User: The target is a YgiT-type zinc finger domain-containing protein from Clostridiaceae.

Target sequence: MDNKLRCFLCGEELIEGTSDVRAGWGRYRVRFYGVRSLICEGCGDTIFSKYDVFIIQSLSKLFLEFPFAQRPKKMDLTNVYDLFIENEQLIYNIDIKELKLYEDKGIYSFSREELIMYTDKKMMHA

Starting minibinder: GHFYFEADAPKRSRKEVDEAVERAMKRIKEKDPNAKFDVDVQRDEDGRVEAVILAAESKKPKLNIVILFPVDLDDQQ

Model: All structures and binding effects here are computed rather than measured, so they may be mistaken.

User: The binder's loop residue Asp74 has no steady contact with the target. What is your verdict on asparagine in its place?

Model: Neutral; predicted binding is flat. Asn74 makes no lasting contact either, which probably explains why removing the charge matters little. The starting sequence remains the working design.

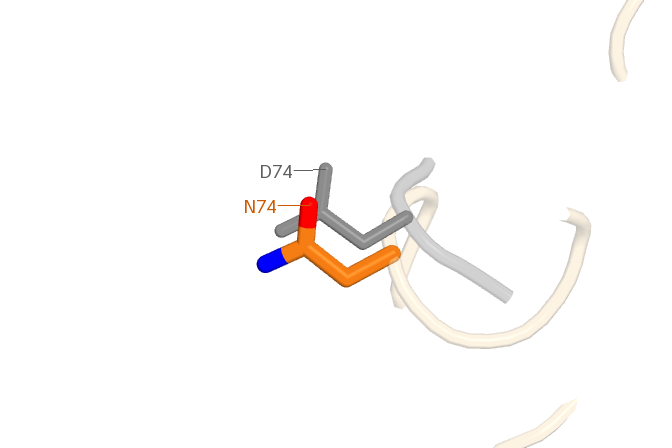
Asparagine in place of binder Asp74, old side chain gray and new orange; target residues, blue in close-ups, are too distant to appear. In every panel, a dashed line is a polar contact in that particular model; some don't hold up in repeat predictions, and the text doesn't count them.

User: Binder Phe3, on the first strand, lies against target Ala23, Trp25 and Gln57, while binder Arg12, in a loop, forms a salt bridge with target Asp45. Do threonine in place of Phe3 and lysine in place of Arg12 make it stick better?

Model: No, predicted binding is far worse. Lys12 keeps the salt bridge. Thr3 still touches target Trp25 and hydrogen-bonds to Gln57, but loses Ala23. The missing aromatic ring is a plausible cause, though this variant cannot separate the swaps.

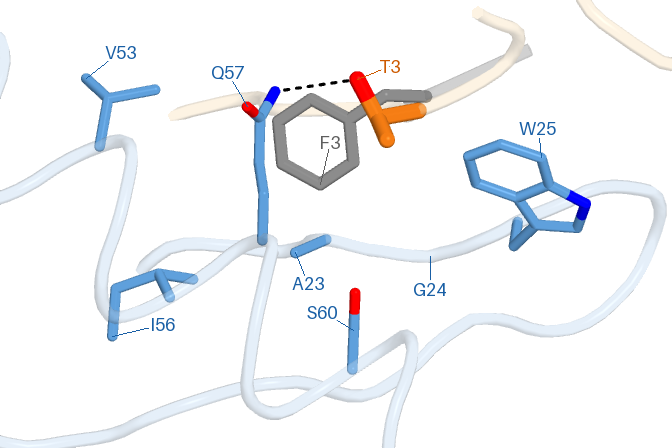
Threonine in place of binder Phe3, with target Ala23, Trp25 and Gln57.

User: Binder Phe5, on that strand, nestles against target Val21, Phe48, Val53 and Ile56. Tell me plainly whether tyrosine in place of Phe5, with isoleucine in place of the salt-bridging Arg12, helps or harms.

Model: It greatly harms predicted binding. Tyr5 loses target Ile56, and Ile12 trades the salt bridge for contact with target Leu9. A hydroxyl among hydrophobic side chains and a lost charge pair could both be costly.

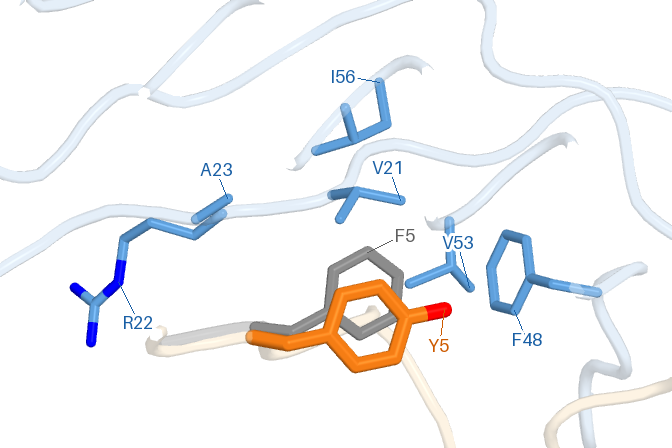
Tyrosine in place of binder Phe5, with target Val21, Phe48, Val53 and Ile56.

User: How is recognition affected by isoleucine alone in place of Arg12, the partner of target Asp45?

Model: Modelled recognition suffers, though less. The salt bridge goes, and Ile12 meets target Leu9 while binder Ala20 and Arg23 lose it. The hydrophobic contact apparently cannot repay those losses. The comparison also suggests that Tyr5 carries its own penalty.

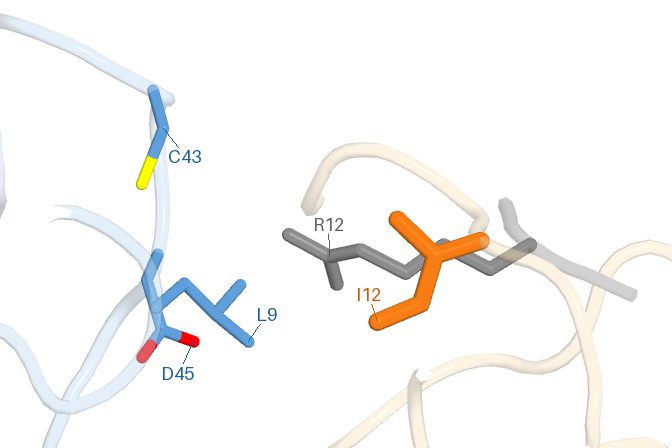
Isoleucine in place of binder Arg12, with target Leu9, Cys43 and Asp45.

User: Binder Glu6, on the first strand, holds target Arg22 through a backbone hydrogen bond and a salt bridge. Ala24, on the binder's helix, touches target Phe8. What verdict would you give aspartate in place of Glu6 with tryptophan in place of Ala24?

Model: Unfavourable; predicted binding goes down. The shorter Asp6 keeps the backbone bond but loses the salt bridge. Trp24 spreads over target Cys7, Phe8, Leu9 and Ile47 and hydrogen-bonds to Asp45, while other contacts rearrange. Either the lost charge pair or the added bulk could be responsible.

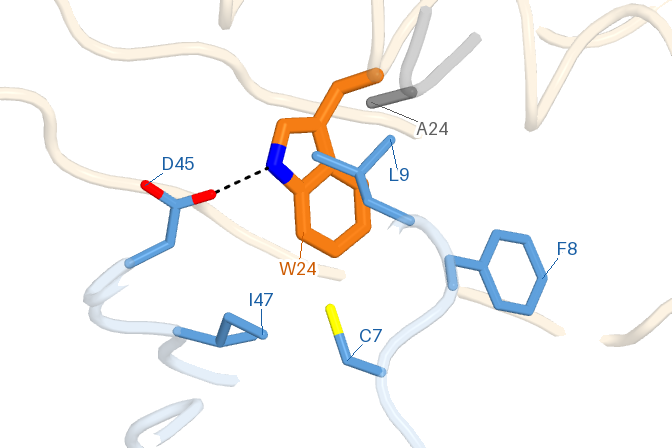
Tryptophan in place of binder Ala24, with target Cys7, Phe8, Leu9, Asp45 and Ile47.

User: Tyr4, on the binder's first strand, touches target Arg22, Ala23 and Arg29 and shares a backbone hydrogen bond with Gly24. Does asparagine in its place improve binding?

Model: No, computed binding stays roughly where it is. Asn4 keeps the backbone bond and the contact with target Arg29, so the ring seems dispensable. The working design is unchanged.

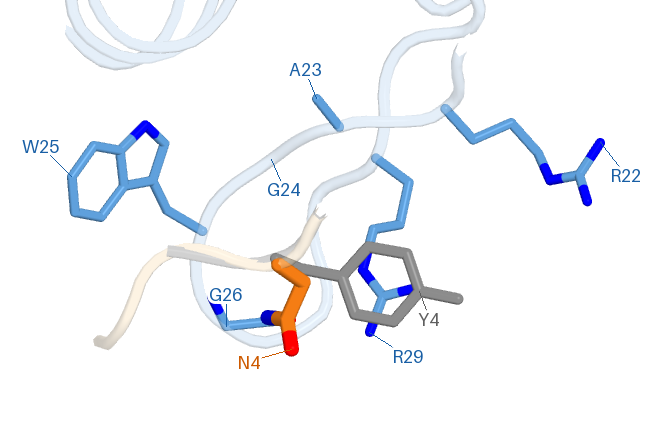
Asparagine in place of binder Tyr4, with target Arg22, Ala23, Gly24 and Arg29.

User: The binder's loop residues Lys62 and Asp75 have no consistent target partners. Does glutamate in place of Lys62, with alanine in place of Asp75, help or harm?

Model: It helps predicted binding, and both swaps enter the working design. Glu62 only grazes target Leu5, binder Leu63 loses that residue, and Ala75 has no steady partner. These contacts do not explain the gain, and neither swap can be credited alone.

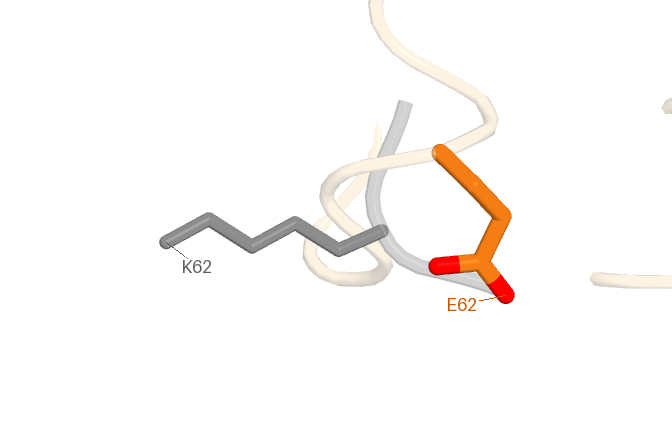
Glutamate in place of binder Lys62, with the old binder overlaid on the new pose and no target residue near enough to draw.

User: Binder Ala7, on the first strand, rests against target Phe48. What does proline in its place do to recognition?

Model: Recognition is predicted to suffer. Pro7 still touches Phe48, so the contacts offer no clear reason. Its constrained backbone may fit poorly beside binder Glu6, which pairs with a target strand.

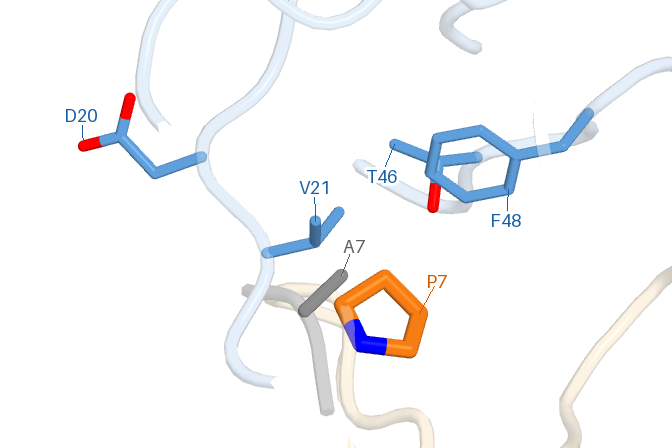
Proline in place of binder Ala7, with target Asp20, Val21, Thr46 and Phe48.

User: Ala20, on the binder's helix, touches target Leu9. How would you judge threonine in its place?

Model: Neutral; expected binding is level. Thr20 keeps that contact, suggesting room for a small polar group but no reward for it.

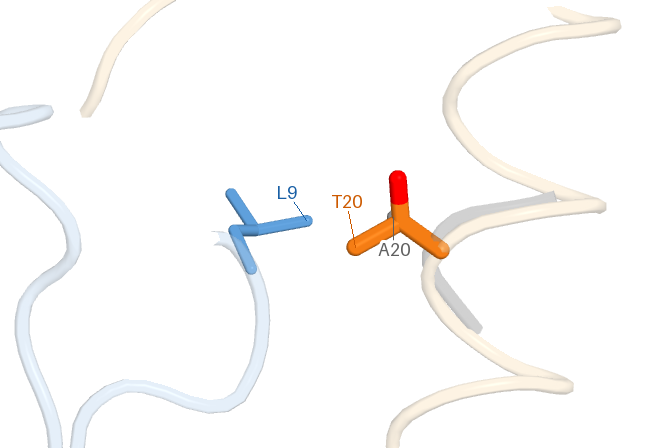
Threonine in place of binder Ala20, with target Leu9.

User: Does the binder stick better with leucine in place of Phe3, whose ring meets target Ala23, Trp25 and Gln57?

Model: No, it makes predicted binding worse. Of those partners, Leu3 retains only Gln57. Hydrophobicity alone seems insufficient: a broad, flat ring probably spans this patch better than leucine or threonine.

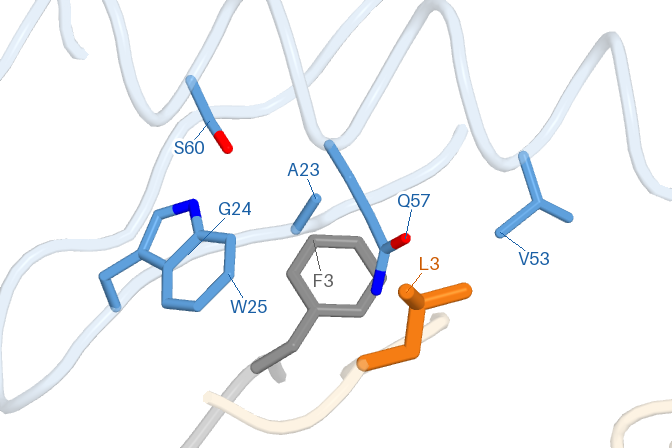
Leucine in place of binder Phe3, with target Ala23, Trp25 and Gln57.

User: Ile28, on the binder's helix, leans on target Phe8. Does phenylalanine in place of Ile28, together with leucine in place of Phe3, help or harm?

Model: The pair harms modelled binding relative to the working design. Leu3 again loses target Ala23 and Trp25, while Phe28 simply keeps target Phe8. The added ring apparently does not make up for the missing one.

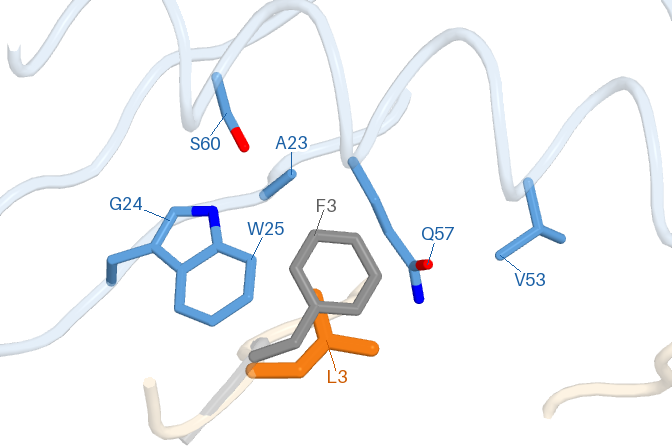
Leucine in place of binder Phe3 in the paired variant, with target Ala23, Trp25 and Gln57.

User: In the working design, Phe5 contacts target Val21, Phe48 and Val53. How does arginine in its place affect recognition?

Model: Predicted recognition suffers badly. Arg5 leaves that patch and hydrogen-bonds to target Thr46 and the Gly44 backbone, while binder Phe3 loses its contacts too. A charge is probably unwelcome on this hydrophobic surface, and the disruption seems to spread along the strand.

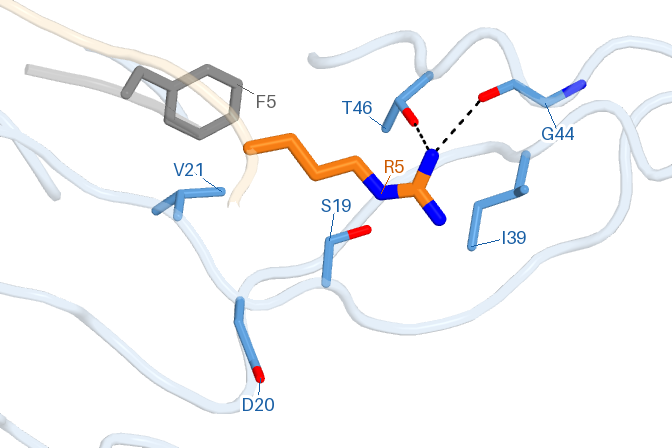
Arginine in place of binder Phe5, the old binder overlaid on the new pose, with target Val21, Gly44 and Thr46.

User: What is the verdict on isoleucine in place of binder Ala20, which sits against target Leu9?

Model: Neutral; computed binding is flat. Ile20 touches the same leucine as alanine and threonine do, so extra hydrophobic bulk appears to add little.

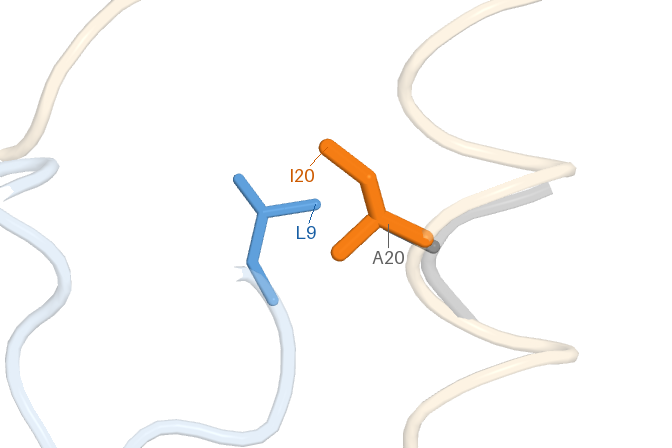
Isoleucine in place of binder Ala20, with target Leu9.

User: The binder's loop residue Pro10 lies against target Gly44 and Asp45, and its Ile28 against target Phe8. Do leucine in place of Pro10 and tyrosine in place of Ile28 strengthen binding?

Model: No, predicted binding weakens. Leu10 only brushes target Cys43, Gly44 and Asp45, while Tyr28 keeps target Phe8. Proline's rigidity may hold the loop against the target, but neither swap is tested alone.

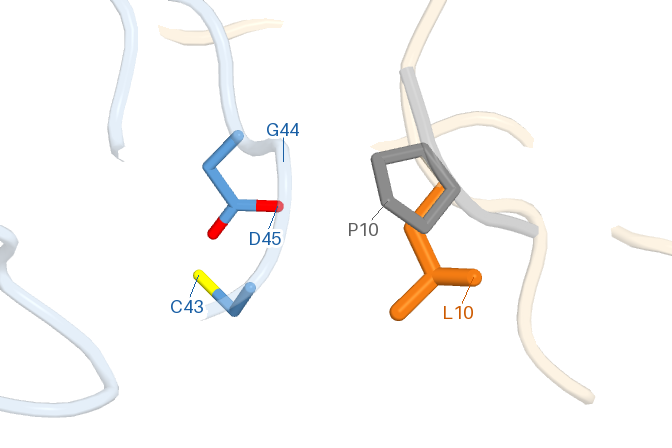
Leucine in place of binder Pro10, with target Cys43, Gly44 and Asp45.

User: Ile65, on the binder's fourth strand, touches target Phe8 and Ile47. Does valine in its place help or harm?

Model: Neither, really, in the prediction. The shorter Val65 keeps Ile47 but loses Phe8, perhaps cheaply because other binder residues also cover that ring. The working design keeps isoleucine.

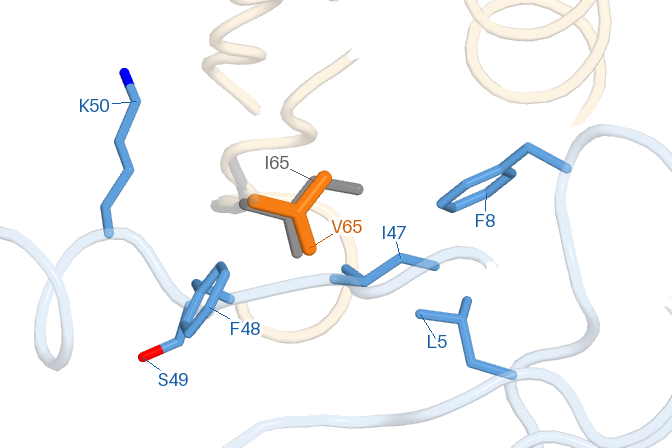
Valine in place of binder Ile65, with target Leu5, Phe8 and Ile47.

User: Binder Leu68, on the same strand, just skims target Thr46. What is the effect on recognition of proline in its place?

Model: Predicted recognition improves, and the swap joins the working design. Pro68 settles against target Phe48, and binder Lys31 gains contact with target Leu5. Proline rings often sit well on aromatic faces, which may explain the benefit where leucine contributes little.

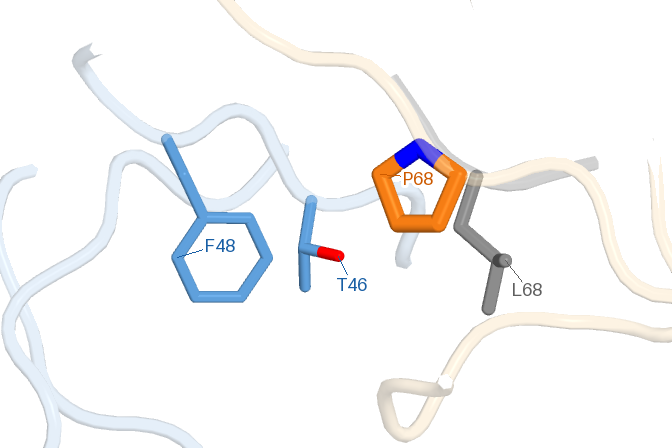
Proline in place of binder Leu68, with target Thr46 and Phe48.

User: Which design comes out best overall?

Model: The one with glutamate in place of Lys62, proline in place of Leu68 and alanine in place of Asp75. It is predicted to bind better than the start, with a confidently modelled interface.

Final sequence: GHFYFEADAPKRSRKEVDEAVERAMKRIKEKDPNAKFDVDVQRDEDGRVEAVILAAESKKPELNIVIPFPVDLDAQQ

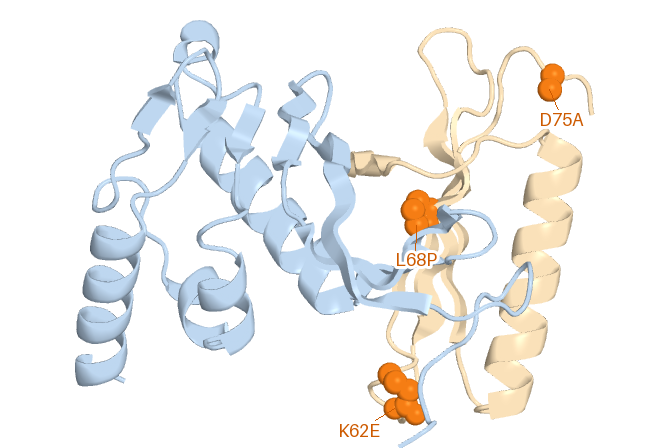
The final complex, target pale blue and binder pale orange, with side chains that differ from the start as orange spheres.

User: What does this target want from a binder?

Model: The predictions favor a first strand that pairs with the target's backbone at Arg22 and Gly24 and carries two aromatic rings: binder Phe3 against target Ala23 and Trp25, and binder Phe5 against target Val21, Phe48 and Val53. They also favor a positive side chain at binder position 12, facing target Asp45.

Binder Ala24, Ile28, Ile65 and Ile67 provide hydrophobic cover for target Phe8, while binder Pro68 suits target Phe48. Binder Glu62 and Ala75 are favored together, for unclear reasons, and positions 4, 20, 65 and 74 tolerate the swaps tried.

On the binder, the predictions argue against smaller, nonaromatic residues at 3, polar or charged groups at 5, proline at 7 and losing the charge at 12. Keeping Glu6, Pro10 and a small residue at 24 also looks prudent, though that evidence comes only from paired swaps.